# Editing a minibinder against a Clostridium hypothetical protein

The target is a hypothetical protein from Clostridium, possibly just one domain of it.

Target sequence: MDNQEILEKLFGYKANQYKLLGSETVEDRKYYICALKDEKYYSMILMKNLEERGSDSKLNFILDHERLNDKVMKIADIQVYEKCKGQGSILMKYAINYLCTETDIRIITGFLSQQDADHFERLEHFYKKFGFQVSFAVDMQGNKISGKIKKIIK

Starting binder: KITKKLMERIKALMKKLKALIKKIKKSPGGSEETKKEIKKAEELMKELMELIKELLKSLPEEEREIIESKVEHKADKLQVLLFQLRRAQ

Co-folded model of the target and the binder:
Amino acid sequence: MDNQEILEKLFGYKANQYKLLGSETVEDRKYYICALKDEKYYSMILMKNLEERGSDSKLNFILDHERLNDKVMKIADIQVYEKCKGQGSILMKYAINYLCTETDIRIITGFLSQQDADHFERLEHFYKKFGFQVSFAVDMQGNKISGKIKKIIK
Amino acid sequence: KITKKLMERIKALMKKLKALIKKIKKSPGGSEETKKEIKKAEELMKELMELIKELLKSLPEEEREIIESKVEHKADKLQVLLFQLRRAQ
């Protein structure tokens, strides 16, 4: 099957809104990694399997060039629906490559909310693996209350 | 003072925007009324982001992180929802 045929099977009449970035096999299931194209202020990278219906793992970015004179994309949401941690890494790997090669984005940023405080160590490890700088705000007792991530890609 | 008024306006606008997004989600897709409501929500979103920008400029650097964490982050999530709703049309 060629790329257009795959996209039509995955997205139907919306196939032209997406670009096929590649594929990955995880536990004998083949996932197609796709990017939403033609959006000036929003990007989405998602993983889809042809045979499964349901929620897709996805990573959402919002362009924030108005706040800075640099080309900055913010990570707004990451959803991983299978408990294997490999899906988050796959999404991030393809997202960074897509932003580097297909866009003028220079910086990726993000925010770690208090709601994820139980996972700050795991999140720090994850983002540092992908070359992000990670910093945390602390309260008077030294407890981490929020975090910021930043990666310069160009 | 001015910062308190900006925060009150931001909170009111976020509440209004959340209500409009919930209404859009319940509507059948593709209608002209729904498209108009999405456009209105995008205008409110633009106003919200300008108010947040103004608030951040009015704050000392050390206070900006709290506002970024609680207000801007939530507004960014609303913006993602709006992009997804527009795409569903």

All structures and binding outcomes here come from computation rather than measurement.

## 1. Mutant V80->F

The V80->F variant, set against the starting design, is predicted to be a far weaker binder. Valine 80, in the binder's third helix, rests against target Y42, N60 and I62. With the larger phenylalanine there, no reliable binding arrangement emerges, so there are no new contacts to explain the drop. The starting design stays.

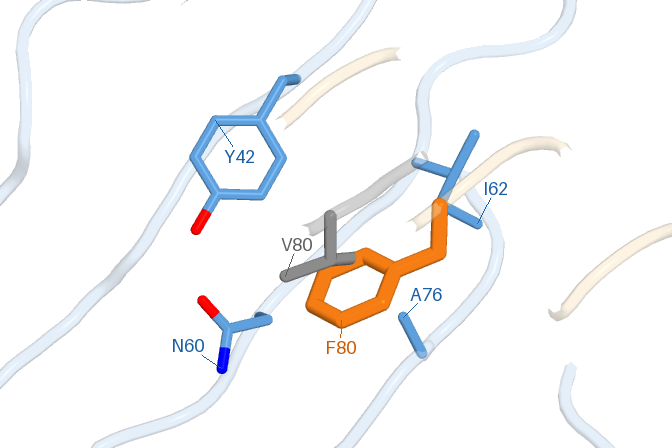
V80->F with target Y42, N60, I62 and A76, showing the old side chain in gray, the new one in orange and target residues in blue. In every panel, a dashed line is a polar contact in that particular model; the discussion ignores those that don't recur across predictions.

## 2. Mutant E65->D

Predicted binding after E65->D is on par with that of the starting design. This helix 3 glutamate lies against target K148. The shorter aspartate forms a salt bridge with that lysine and touches target A137, but these contacts bring no clear benefit, and the edit is not kept.

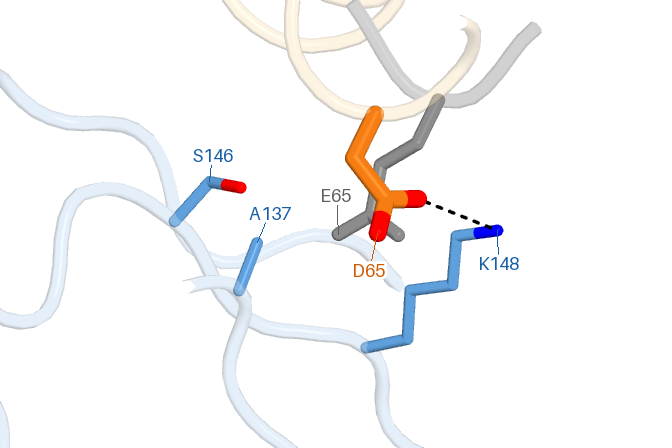
E65->D beside target A137, S146 and K148.

## 3. Mutant E65->L/R87->L

The binder bearing E65->L/R87->L outperforms the starting design in the prediction. Binder L65 keeps the contact with target K148 and adds A137. At the far end of helix 3, L87 gives up arginine's hydrogen bond to target Y18, retains the backbone hydrogen bond to K14 and the contact with L36, and gains Y42. Binder I66 also meets target I145, and binder E68 meets target F111.

Both edits replace a charge with a hydrocarbon side chain, which plausibly suits these partly nonpolar surfaces, though neither can be credited alone. This becomes the best design so far.

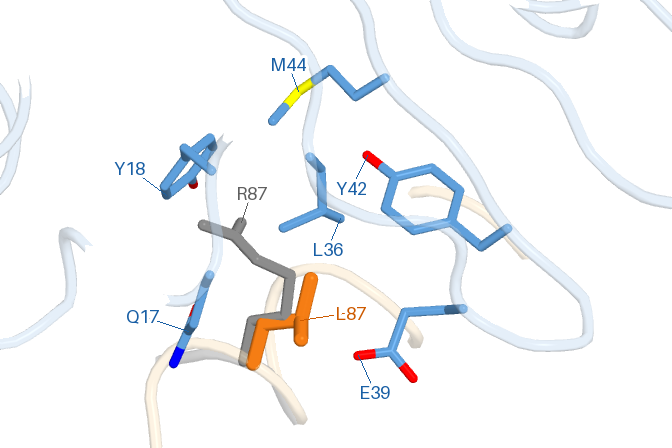
R87->L among target Y18, L36, E39 and Y42.

## 4. Mutant I66->F/S69->N/V80->I/L87->G

The I66->F/S69->N/V80->I/L87->G variant looks, by prediction, like a much worse binder than the best design so far. The model cannot place it with confidence. The edits enlarge the binder side chains facing target I145, F111 and I62, while G87 removes the one resting on target L36 and Y42. Glycine also tends to destabilize helices, but the cause cannot be isolated. None of the edits is kept.

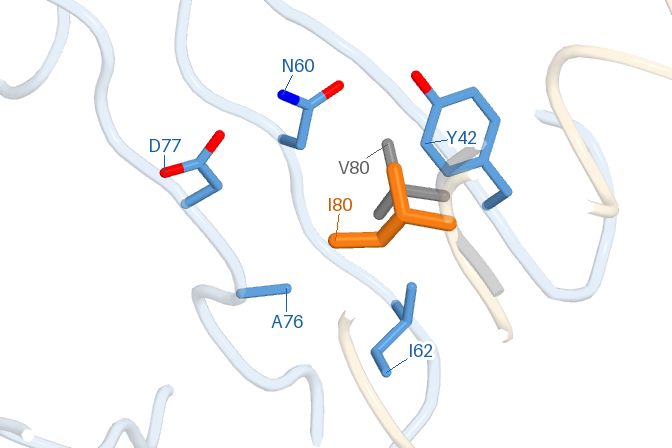
V80->I near target Y42, N60 and I62.

## 5. Mutant K36->A/H73->G/Q84->W

The K36->A/H73->G/Q84->W variant is a weaker predicted binder than the best design so far. Binder position 36, in helix 2, has no lasting target contact either way. W84 preserves the glutamine's hydrogen bond to target Y42 and adds packing on Y42 and M44, whereas G73 nearly loses the histidine's contact with target F111. That loss, or a glycine in mid-helix, may outweigh the extra packing. The mutant is dropped.

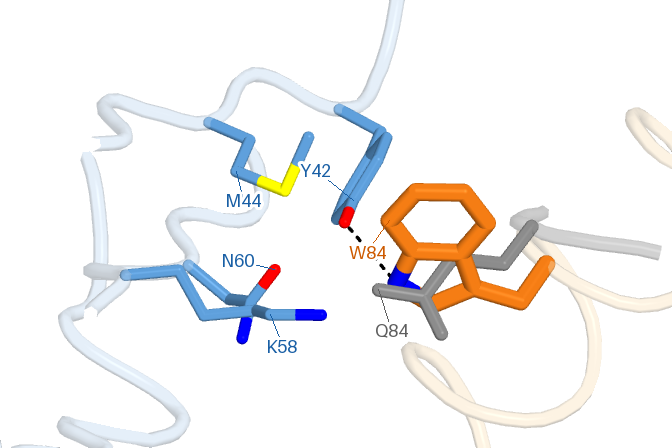
Q84->W with target Y42, M44, K58 and N60.

## 6. Mutant E68->Q

Computed binding after E68->Q is better than that of the best design so far. Both side chains lie against target F111, and the only other difference is that binder D76 loses contact with target I62. The contacts therefore do not explain the gain. One possibility is that a neutral amide sits more comfortably beside an aromatic ring than a carboxylate, which is costly to shield from water. Q68 is carried forward.

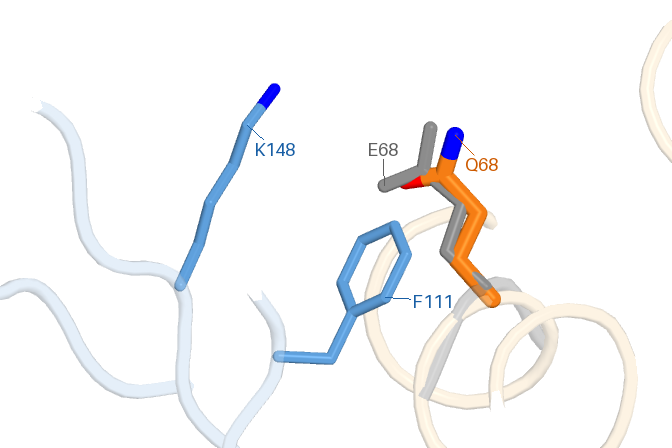
E68->Q next to target F111 and K148.

## 7. Mutant K53->P/L65->I/L87->Y

The binder bearing K53->P/L65->I/L87->Y is predicted to fall far short of the best design so far. P53 puts a proline in helix 2 and removes a salt bridge to target E66. Binder L65 lies on target F111, G147 and K148, while the beta-branched I65 reaches only A137. Y87 still touches target L36 and Y42 but lacks the backbone hydrogen bond to K14.

The binder also shifts on the target, and its I66, E72 and V80 lose packing. The damage seems widely spread, and the edits are discarded.

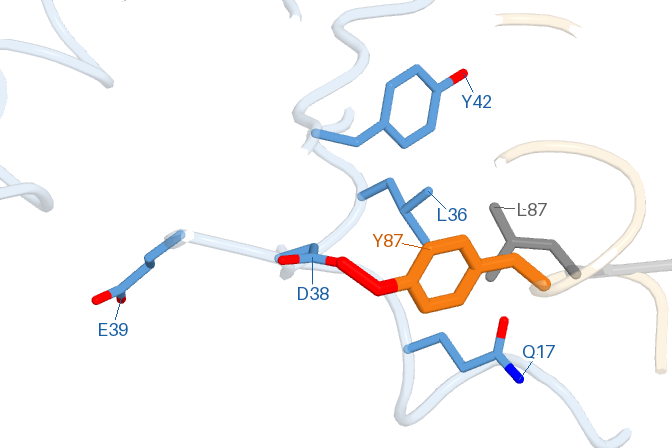
L87->Y near target Q17, L36, E39 and Y42.

## 8. Mutant Q68->V/S69->W/D76->S/Q84->T

In the model, the Q68->V/S69->W/D76->S/Q84->T variant looks like a far worse binder than the best design so far. Its placement is too uncertain to read contacts from. The edits replace binder Q68 on target F111, binder D76 in its salt bridge with target K74, and binder Q84, which hydrogen-bonds to target Y42 and N60. They also put a tryptophan where a small serine skims target F111, L112, S113 and S146. Crowding and lost polar contacts are both plausible causes, and nothing is kept.

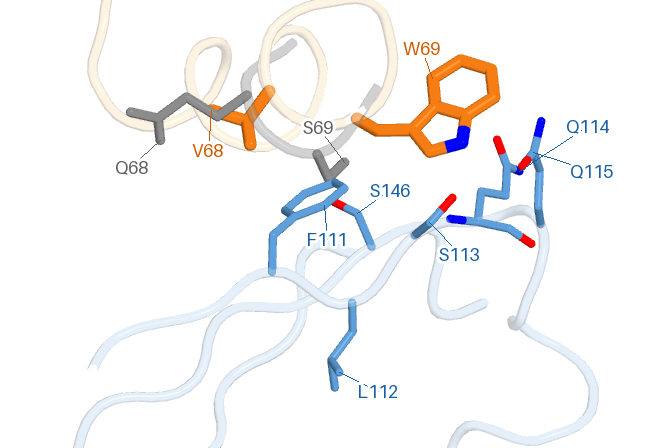
S69->W and Q68->V facing target F111, L112, S113 and S146.

## 9. Mutant Q68->M

The Q68->M variant, set against the best design so far, is expected to bind more weakly. Methionine touches target F111 just as glutamine does. Binder D76 regains target I62, but binder E72 now lies near target D64, a potentially repulsive pairing. Since glutamine beats both glutamate and methionine, position 68 seems to prefer a side chain that is uncharged yet polar. Q68 stays.

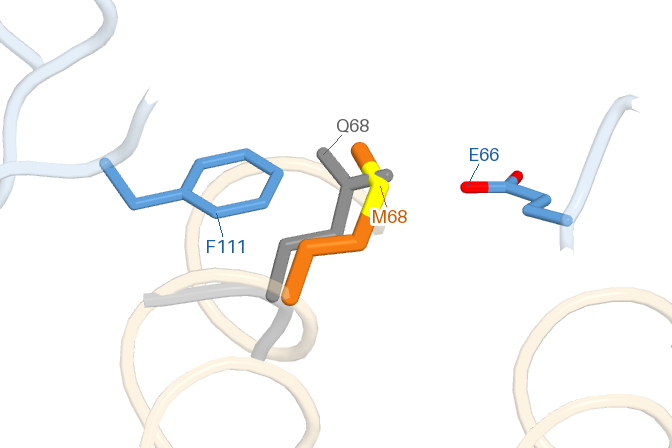
Q68->M with target E66 and F111.

## 10. Mutant K53->R/I66->P/V80->F/Q84->E

Predicted binding after K53->R/I66->P/V80->F/Q84->E is better than that of the best design so far. Binder R53 maintains the salt bridge to target E66, and P66 touches target A137 as well as I145. F80 extends valine's footprint on target Y42, N60 and I62 to S43, M44 and F61. E84 trades hydrogen bonds with target Y42 and N60 for a salt bridge with K58. Nearby, binder F83 gains target L36 and E39 but loses Y41, and binder L87 leaves target Y42.

V80->F alone was predicted to be very harmful in mutant 1, so its effect evidently depends on the surrounding sequence. Perhaps the change at 84, one helical turn away, helps accommodate the ring, but that is not tested separately. All four edits are carried forward.

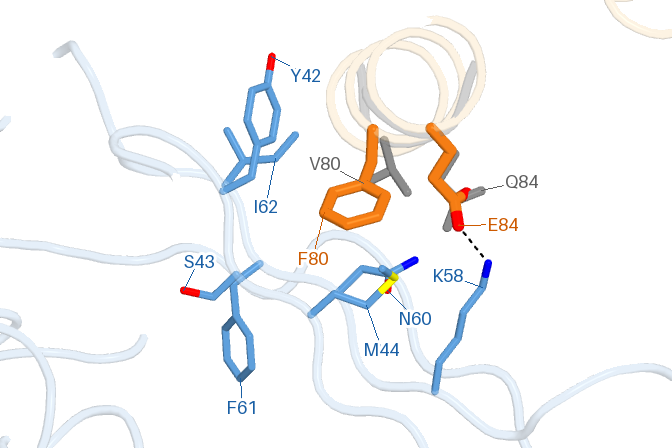
V80->F and Q84->E against target Y42, M44, K58, N60 and I62.

## 11. Mutant P28->K/L59->V/S69->A

The binder bearing P28->K/L59->V/S69->A outperforms the best design so far in the calculation. Binder positions 28 and 59 are in loops, with no persistent target contact before or after. S69 rests on target F111, while A69 only grazes F111, L112, S113 and S146, so added contact does not explain the gain. Alanine's small size and preference for helices may help, as may the loop edits. All three are kept.

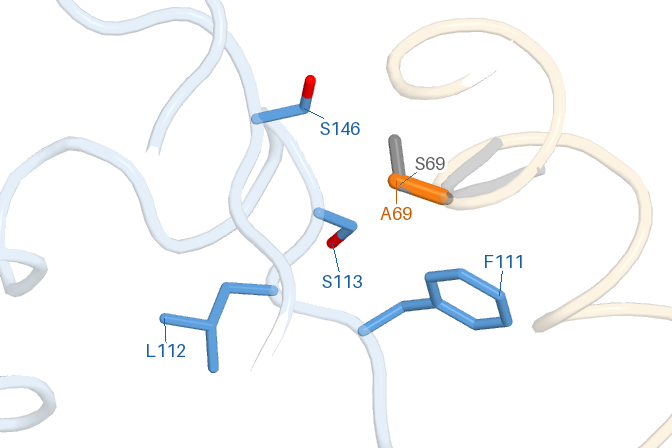
S69->A opposite target F111, L112, S113 and S146.

## 12. Mutant P66->L/E72->N

The P66->L/E72->N variant looks like a much worse binder than the best design so far, as modelled. Binder L66 holds target I145 but loses A137. The shorter, neutral N72 loses both of glutamate's contacts: the salt bridge with target K74 and the packing on F111. Losing that charge pair is a plausible cause, although the two edits cannot be separated. Neither is kept.

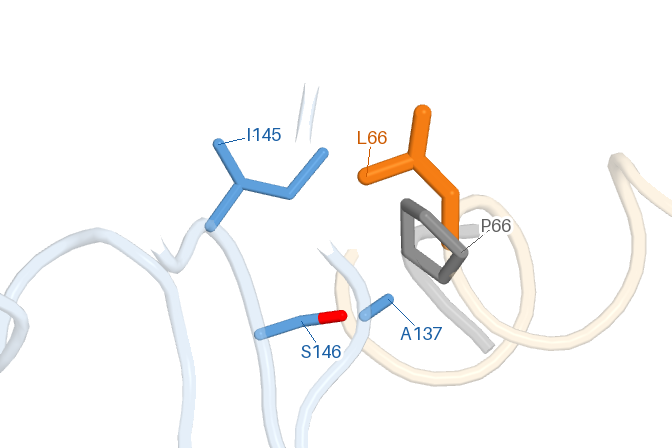
P66->L near target A137, I145 and S146.

## 13. Mutant I2->K/T3->P

The I2->K/T3->P variant is predicted to bind about as well as the best design so far. Both positions are at the start of the binder's first helix and make no regular contact with the target in either version, which fits the outcome. The edits are not adopted.

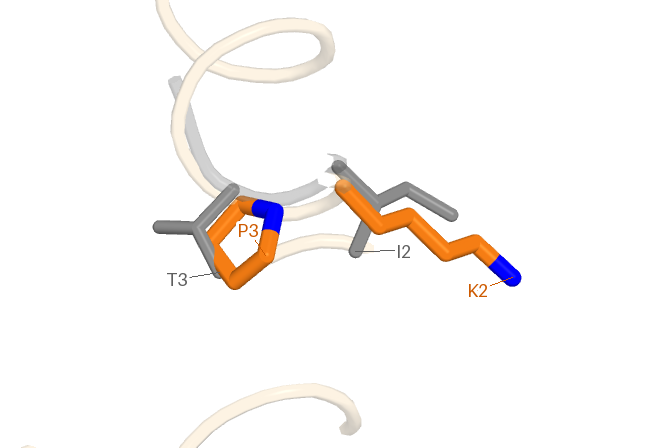
I2->K and T3->P, with no target residue close enough to show.

## 14. Mutant L65->F/H73->N/F83->L

Modelled binding after L65->F/H73->N/F83->L is far worse than that of the best design so far. Binder F65 retains target F111, A137, G147 and K148 but loses S146. N73 only brushes target F111, where histidine packs, and L83 keeps target L36 and Y42 but not E39. Binder P66 also loses target A137, and binder E72 loses target F111. The fit around F111 appears to loosen, and the mutant is set aside.

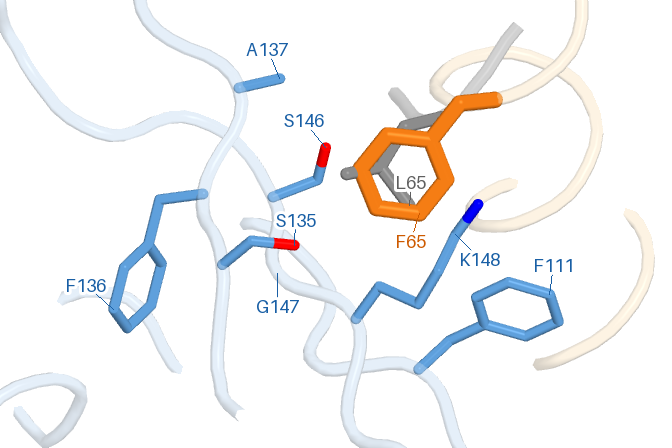
L65->F among target F111, A137, S146, G147 and K148.

## 15. Mutant R53->L/A69->Q/Q79->E/F80->W

The binder bearing R53->L/A69->Q/Q79->E/F80->W is predicted to underperform the best design so far by a wide margin. L53 touches target E66 and L68 but cannot form arginine's salt bridge. Binder Q69 now packs on target F111, while binder Q68 loses that contact. E79 keeps target I62 and adds a hydrogen bond to Y42, and W80 gains target A76 but loses S43 and F61.

Binder E72 also ends up near the acidic target residues D64 and E66. Poorer charge matching and bulkier side chains may together outweigh the new contacts. The edits are dropped.

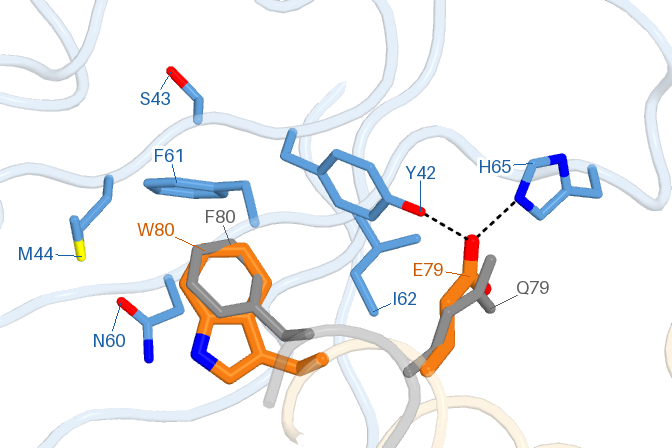
F80->W and Q79->E beside target Y42, M44, N60 and I62.

## 16. Mutant M49->K/I67->A/A88->Q

The M49->K/I67->A/A88->Q variant looks like neither a better nor a worse predicted binder than the best design so far. Binder position 67 has no steady target contact, and position 88 only skims target K14, before and after. K49 brings a positive charge near target K74, where methionine made no lasting contact, and binder R53 loses packing on target E66, with no evident net cost. The edits are not kept.

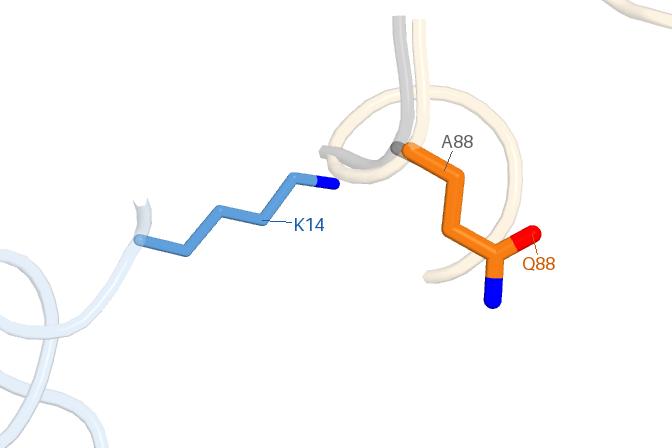
A88->Q near target K14.

## 17. Mutant E8->A/E32->P/L81->Q

The E8->A/E32->P/L81->Q variant, set against the best design so far, is an equivalent binder by prediction. The edits fall one in each binder helix, and none of the old or new side chains engages the target consistently, which probably explains the tie. They are not carried forward.

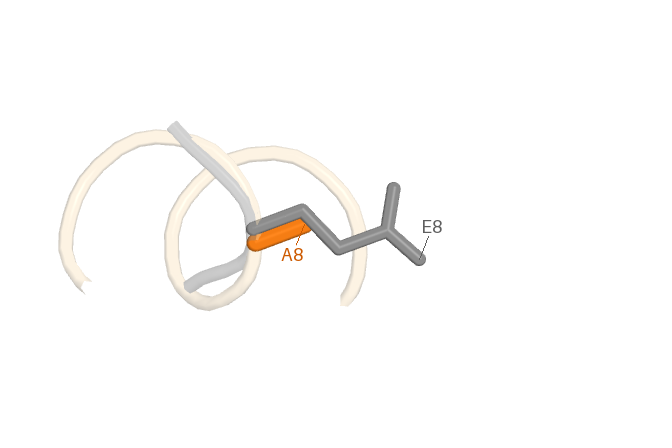
E8->A, with no target residue near enough to draw.

## 18. Mutant P66->Y/A69->L/F83->V/E84->W

Expected binding after P66->Y/A69->L/F83->V/E84->W is far worse than that of the best design so far. The model finds no dependable way to seat this binder. Y66 and L69 add bulk where small side chains face target A137, I145 and F111. V83 removes the ring lying on target L36, E39 and Y42, and W84 removes the charge paired with target K58. Any of these could contribute, and none is kept.

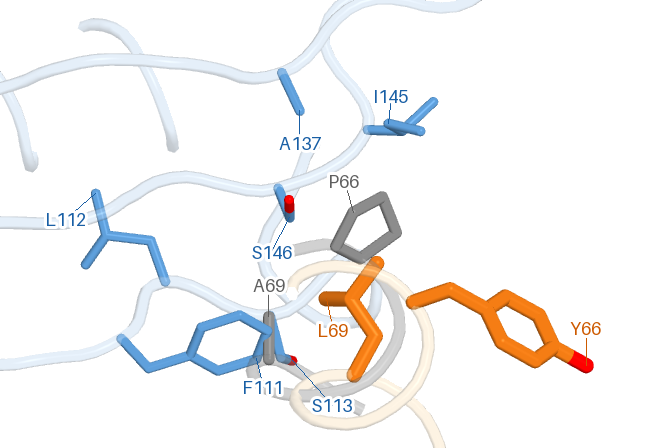
A69->L and P66->Y facing target F111, S113, A137 and I145.

## The overall best design

The best design is mutant 11, which has a confidently modelled interface and is predicted to bind far better than the start. It carries P28->K/K53->R/L59->V/E65->L/I66->P/E68->Q/S69->A/V80->F/Q84->E/R87->L.

Final sequence: KITKKLMERIKALMKKLKALIKKIKKSKGGSEETKKEIKKAEELMKELMELIRELLKSVPEEERLPIQAKVEHKADKLQFLLFELRLAQ

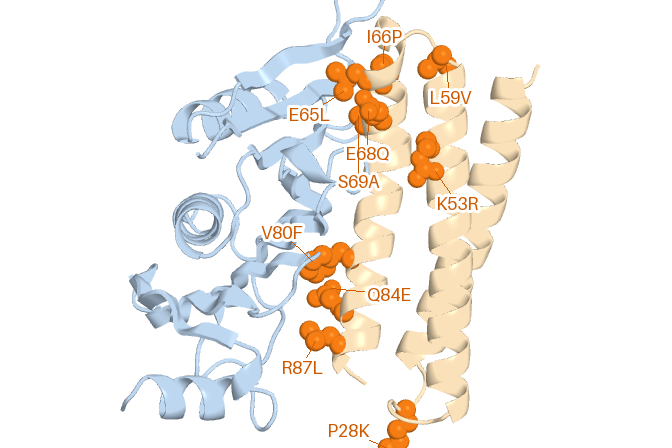
The final complex, with the target in pale blue, the binder in pale orange and side chains that differ from the start as orange spheres.

## What this target wants from a binder

The predictions favor an interface carried by the binder's third helix. Around target F111, A137, I145 and K148, they favor leucine at binder position 65, a compact proline at 66, a neutral polar glutamine at 68, a small alanine at 69 and histidine at 73. Further along, they favor phenylalanine at 80 on the target strands around Y42 and I62, phenylalanine at 83 on target L36 and Y42, and leucine at 87 on target L36.

Complementary charges complete the favored design: binder R53 pairs with target E66, binder E72 and D76 with target K74, binder K77 with target D77, and binder E84 with target K58.

The predictions argue against bulky side chains at binder 66 and 69, glycine in the binding helix, and removing those salt bridges. Only the preference at 68 is established by single edits; the rest is inferred from combinations. Binder F80 in particular is favored only alongside other edits, so avoid transplanting it alone.